# Nanobody variants against Bacteroidia NusG

The starting design is a 119-residue nanobody that sits across helix, strand and loop residues of the Bacteroidia transcription antitermination factor NusG. All structures here are predicted, and every binding outcome is computed from their interfaces rather than measured.

Target: MEKQQQSRWYALYTRSRAEKKVYTQLKEMGIEVYLPLRRELRQWSDRKKWIEVPVISSYVFVNIIPRQYRDVFNANGVVAYVSHKGQAVPIPDHEIEAMRRTVENQFNFSVEAECLRKGEKVTISSGPLKGIEGEVEEVQGSKKLYIRISHIGYMLVLNMDEVIKQTNE

Starting design: QVQLQESGGGLVQAGGSLRLSCAASGYTKGIILEGWYRQAPGKEREFVAAIIDSGHTIYADSVKGRFTISRDNAKNTVYLQMNSLKPEDTAVYYCAAMVVEGDIIYLYWGQGTQVTVSS

Modelled complex:
Amino acid sequence: MEKQQQSRWYALYTRSRAEKKVYTQLKEMGIEVYLPLRRELRQWSDRKKWIEVPVISSYVFVNIIPRQYRDVFNANGVVAYVSHKGQAVPIPDHEIEAMRRTVENQFNFSVEAECLRKGEKVTISSGPLKGIEGEVEEVQGSKKLYIRISHIGYMLVLNMDEVIKQTNE
Amino acid sequence: QVQLQESGGGLVQAGGSLRLSCAASGYTKGIILEGWYRQAPGKEREFVAAIIDSGHTIYADSVKGRFTISRDNAKNTVYLQMNSLKPEDTAVYYCAAMVVEGDIIYLYWGQGTQVTVSS
């Protein structure tokens, strides 16, 4: 069997508004890269235009082996590895997958810095988010689902009504 | 296992210059990036400049053209030449290094050095 060097996901911090340029350069170098984007309809003075904006500003995600750790800096606009508690933290695949499925299934969500919550733990049993773990909490009369991306210190906040509708349909 | 020692901070009049130094010791061959961050009172720490081991440099827009980062490999020392200083540059400046050791990427910080720019 071929000796395996394990690939790991990392977040890269980029210069402001360089995320797409960094994504393209990393992809051209053959590096596995993920840039979560969502579409926003932007009103400009005389027209409307759909644009794609990063879900997490200044972050681009890479799945790399140790040999590639230095290579990411060949992309113009990469500043550093995103780190917590003195280390660049590898991100578990399931956190990347949670972002990917939330974005690709076009849920409405917000991104918040991770904080303590008293919500009830749940695992989604069916639908496009099946198997994803989160916390449900009622806030000001509406139920919110919190999906933690703890290894980068953020959480995705969804309206539970939307999750239930897509899960049941 | 990298230690970073900053020096060169101080009080300077607007329009003046300072040169910050960051001497690295310990496992310096694992360093892949060195740089400077700064933190003004009541604000979040922000990126200033970085240099990677190949010599490529990266600057924040707010300092580009005024600040220059460089490295002396023989001394394991990174410099930040700060010219045309403004009161807005007043902050604690931190040296930082990203170091690959085995499969782990460590982030090390210096203790910080105060830069105060008076009018």

Numbering runs sequentially along each chain, and residues belong to the nanobody unless marked as the target's. I32 and L33 of CDR1 join I52 of CDR2 around target F73, on a helix. D53 forms a salt bridge with target R70, as framework D61 does with target R15. In CDR3, M98 rests on target A80 and Y81, while I105 and L107 pair backbone to backbone with target A88 and G86. This design is the first reference, and any design that outranks the reference replaces it.

## L33W and I58L

Together, L33W and I58L are predicted to improve binding greatly. W33 keeps leucine's contact with target F73 and adds a hydrogen bond to the target V79 backbone, which a leucine side chain cannot make. In CDR2, I58 only grazes target R15 and V78, whereas L58 lies against target R15, G77 and V79. The pose shifts, and both mutations carry forward with their contributions unseparated.

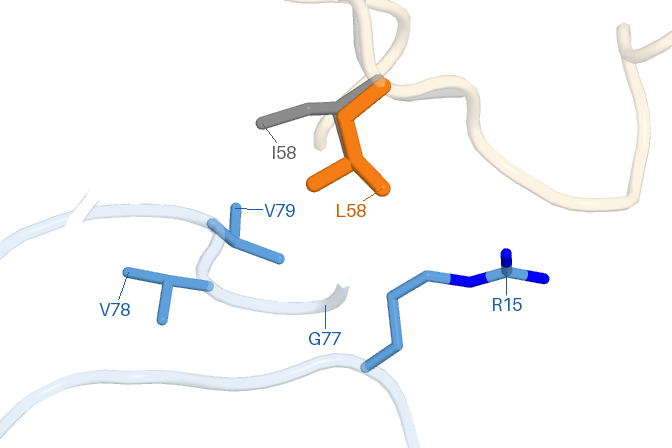
I58L beside target R15, G77, V78 and V79, with the old side chain gray, the new one orange and the target blue. Here and below, any dashes link polar atoms that lie close in one sampled model; the text goes by what most predictions agree on, which may be fewer bonds.

## D53I

D53I is expected to reduce affinity. Isoleucine hardly reaches target R70, so the lost salt bridge is the likely cost, although the shifted pose brings D103 against target P66. D53 stays.

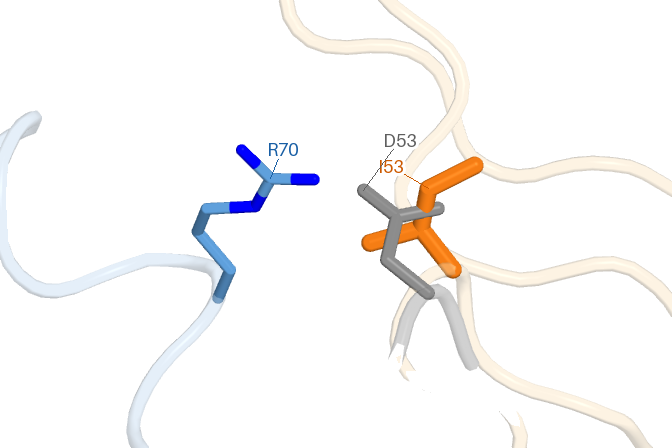
D53I beside target R70.

## L58I and I104L

Combining L58I with I104L is predicted to improve binding. The restored I58 keeps target V79 but withdraws from target R15 and G77, and CDR3 position 104 trades target Q87 for target R8 and P90. As the pose adjusts, W33 reaches target A80 and D103 engages target R8 and P66. The benefit may come from this wider resettling. Both mutations enter the reference.

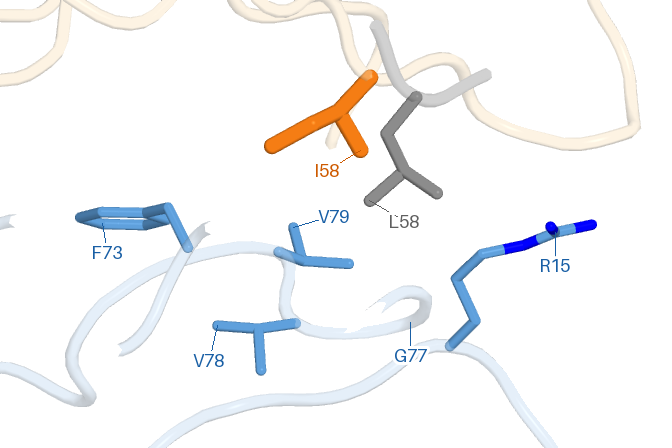
L58I with target R15, F73 and G77 to V79.

## I32Y and L107I

A design with I32Y and L107I is expected to reduce affinity sharply. Y32 extends from target R70 to target F73 and Y81, and I107 keeps the backbone bond to target G86 while touching target S83. L104 loses target R8, but the contacts do not readily explain so large a drop. Neither mutation is kept.

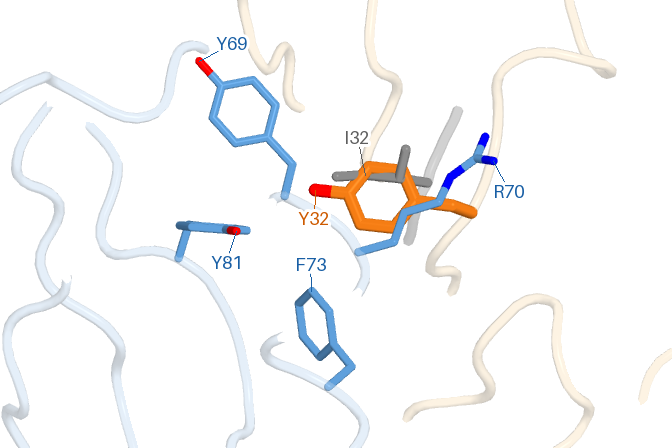
I32Y among target Y69, R70, F73 and Y81.

## W33N and I52S

W33N with I52S is predicted to impair binding severely, and the nanobody cannot be placed reliably. In the reference, which stands, both positions cover target F73. Small polar side chains probably leave that ring without its hydrophobic partners.

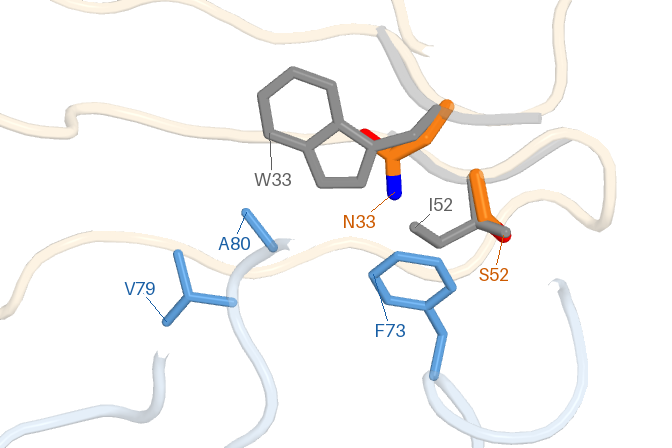
W33N and I52S overlaid on the reference pose, near target F73, V79 and A80.

## I32L and I52F

The pair I32L and I52F is expected to reduce affinity greatly. No dependable pose emerges, so the fate of their respective contacts with target R70 and F73 is unknown. Both replacements are hydrophobic, which suggests that shape matters beside this helix. The isoleucines remain.

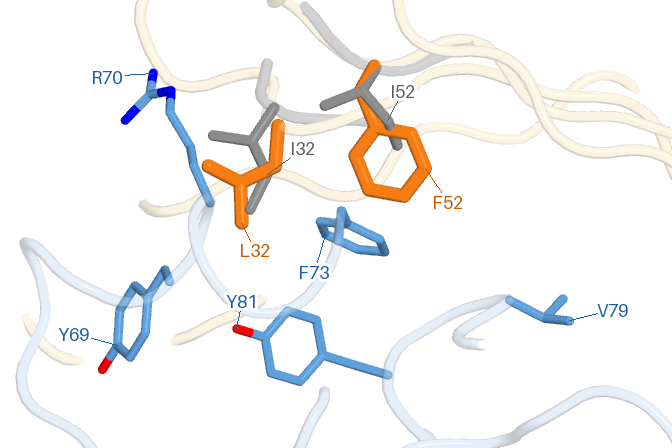
I32L and I52F overlaid on the reference pose, around target R70 and F73.

## I58F

On its own, I58F is predicted to impair binding strongly. The contact moves from target V79 to target V78, and D53 loses its packing against target R70. The ring may be too bulky to sit where isoleucine does, and I58 is retained.

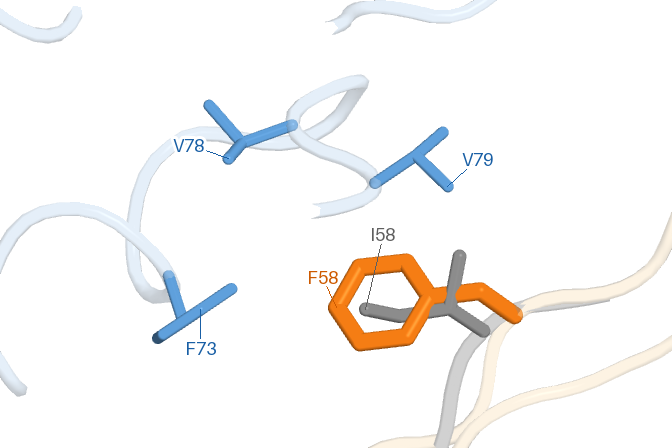
I58F near target F73, V78 and V79.

## L104F and L107H

With L104F and L107H, predicted binding is essentially unchanged. F104 covers target R8 and P90 as leucine does. H107 keeps the backbone pairing and adds a hydrogen bond to target S83, while D103 loses its bond to target R8. Gain and loss may cancel, and the reference holds.

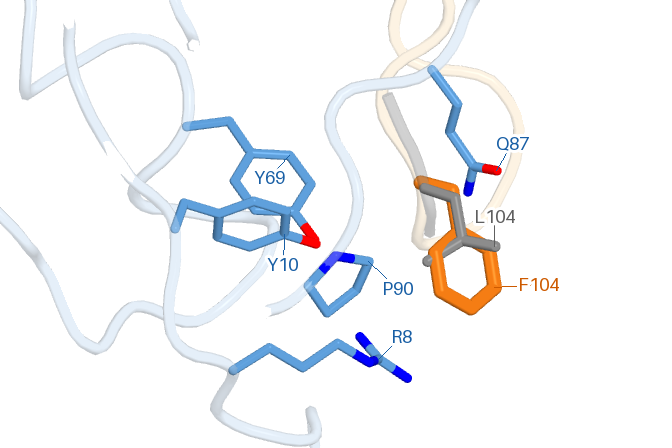
L104F with target R8, P90 and neighbouring residues.

## M98F

M98F is expected to enhance affinity. Both side chains lie on target A80 and Y81, but a flat, rigid ring plausibly fits this strand surface better than flexible methionine. Elsewhere, L107 settles against target G86, while D53 and L104 give up packing on target R70 and P90, respectively. F98 joins the reference.

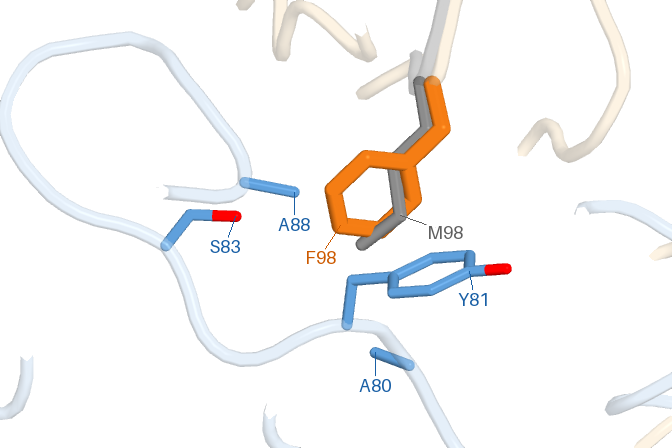
M98F beside target A80, Y81, S83 and A88.

## D103E and Y106T

D103E plus Y106T is predicted to impair binding substantially, leaving the pose uncertain. In the reference, D103 makes backbone hydrogen bonds with target R8 and Y69, and Y106 leans on target Q87. A longer acid, the missing ring or both could unseat CDR3. Neither mutation carries forward.

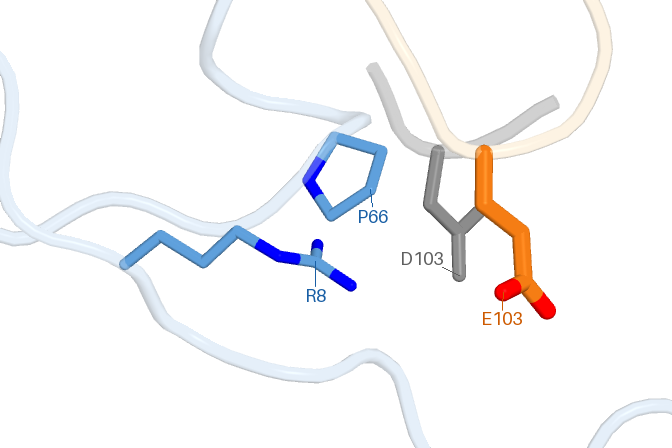
D103E overlaid on the reference pose, near target R8 and P66.

## F98Y and L107E

Introducing F98Y and L107E is expected to reduce affinity. Y98 keeps the ring's contacts and adds a hydrogen bond to the target Y81 backbone. E107 swaps packing on target S83 for a hydrogen bond. These bonds may not repay the cost of stripping water from polar groups, and the reference stays.

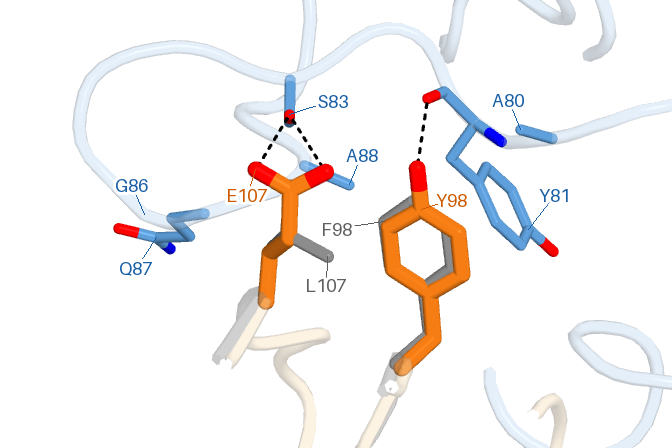
F98Y and L107E with target A80, Y81, S83 and G86.

## W33Y and D53W

Expected affinity stays about level with W33Y and D53W. Y33 preserves both the contact with target F73 and the bond to the target V79 backbone. W53 replaces the salt bridge by lying along target R70 and bonding to its backbone, perhaps compensating in a way isoleucine cannot. The pair is not adopted.

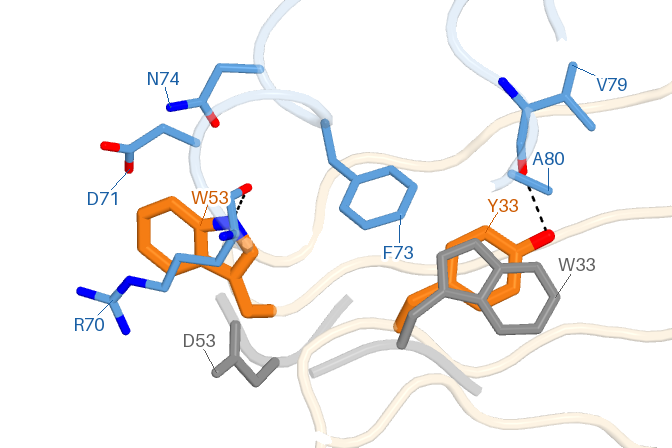
W33Y and D53W near target R70, F73, V79 and A80.

## I32E

The single mutation I32E is predicted to impair binding greatly. Glutamate gains a salt bridge with target R70 but loses target Y69. The pose shifts, separating W33, D103 and L104 from target A80, P66 and R8, respectively. A charge seems poorly suited to this partly aromatic patch, and I32 stays.

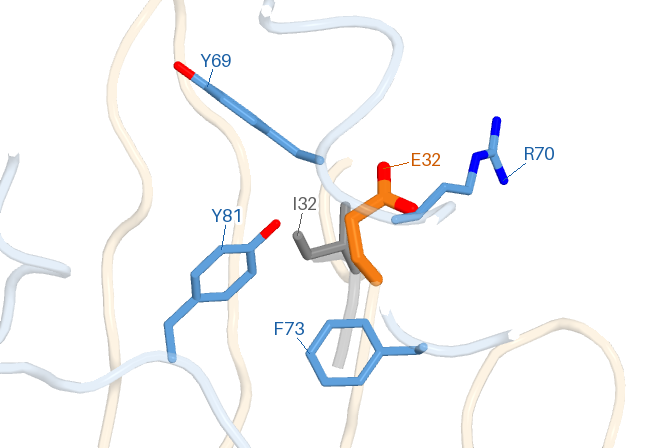
I32E among target Y69, R70, F73 and Y81.

## I58N and F98L

I58N paired with F98L is expected to reduce affinity steeply. N58 bonds to the backbone of target V78, a residue isoleucine only brushes. L98, however, loses the ring's close fit on target A80 and Y81, and the pose moves. Poorer coverage of the strand is one plausible cause, though neither mutation is isolated. Both are dropped.

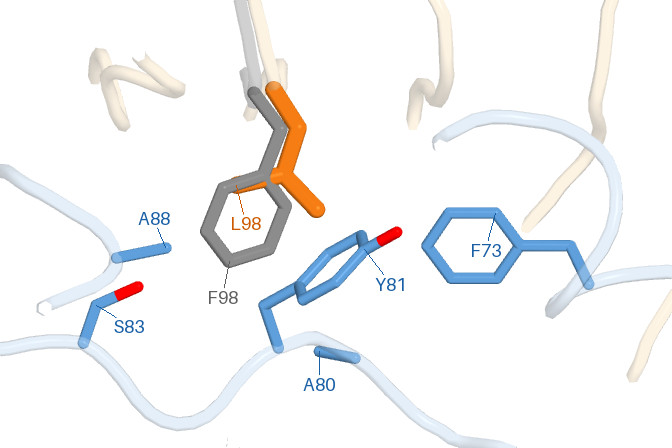
F98L with target F73, A80, Y81, S83 and A88.

## L104Y

L104Y leaves predicted binding about the same. Tyrosine retains target R8, adds a hydrogen bond to it and reaches target P90. The position appears to accept a ring without benefiting from it, and L104 remains.

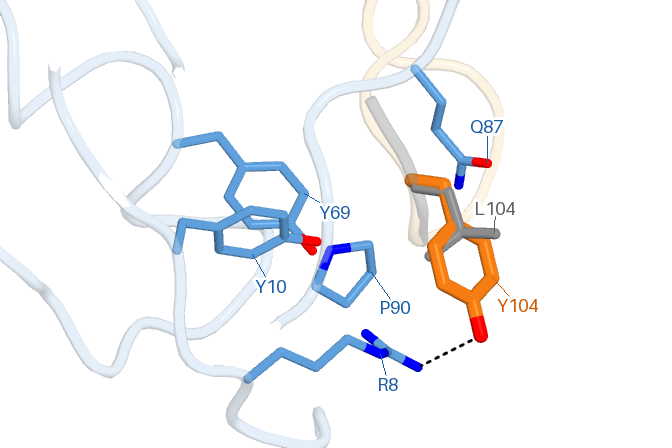
L104Y with target R8, P90 and neighbouring residues.

## I52W and L107V

Together, I52W and L107V are predicted to impair binding severely. W52 still meets target F73, and V107 keeps its backbone bond while exchanging target S83 for target Q87. L104 loses target R8. Crowding at 52 or shorter reach at 107 is possible, but the contacts leave the cause open. The reference is unchanged.

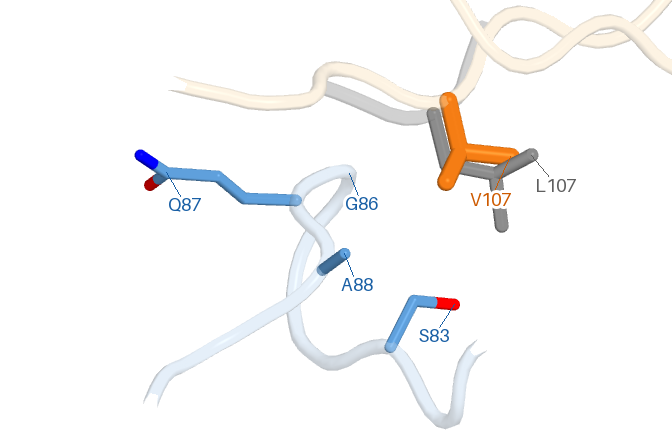
L107V beside target S83, G86, Q87 and A88.

## The final design

The highest-ranked design differs from the start by L33W, M98F and I104L, which together are predicted to improve binding greatly. Its interface is modelled with confidence.

Final design: QVQLQESGGGLVQAGGSLRLSCAASGYTKGIIWEGWYRQAPGKEREFVAAIIDSGHTIYADSVKGRFTISRDNAKNTVYLQMNSLKPEDTAVYYCAAFVVEGDLIYLYWGQGTQVTVSS

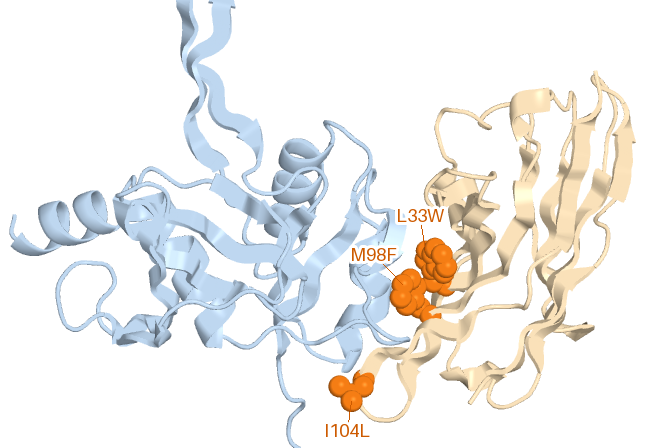
The final complex, with the target pale blue, the nanobody pale orange and the side chains that differ from the start as orange spheres.

## What this target wants from a binder

The predictions favor hydrophobic coverage of target F73 and V79 to Y81. That means an aromatic hydrogen-bond donor at 33, phenylalanine at 98, and isoleucines at 32, 52 and 58. Position 53 does best when it engages target R70, as aspartate does.

In CDR3, the favored designs keep D103 and Y106, along with the backbone pairing of I105 and L107 to target A88 and G86. Position 104 accepts leucine or an aromatic ring.

The predictions disfavor glutamate at 32, isoleucine at 53 and phenylalanine at 58. Paired mutations also caution, less directly, against rings at 32 or 52, small polar residues around target F73, and leucine or tyrosine at 98. Added hydrogen bonds or salt bridges are no dependable substitute for well-fitted hydrophobic contact.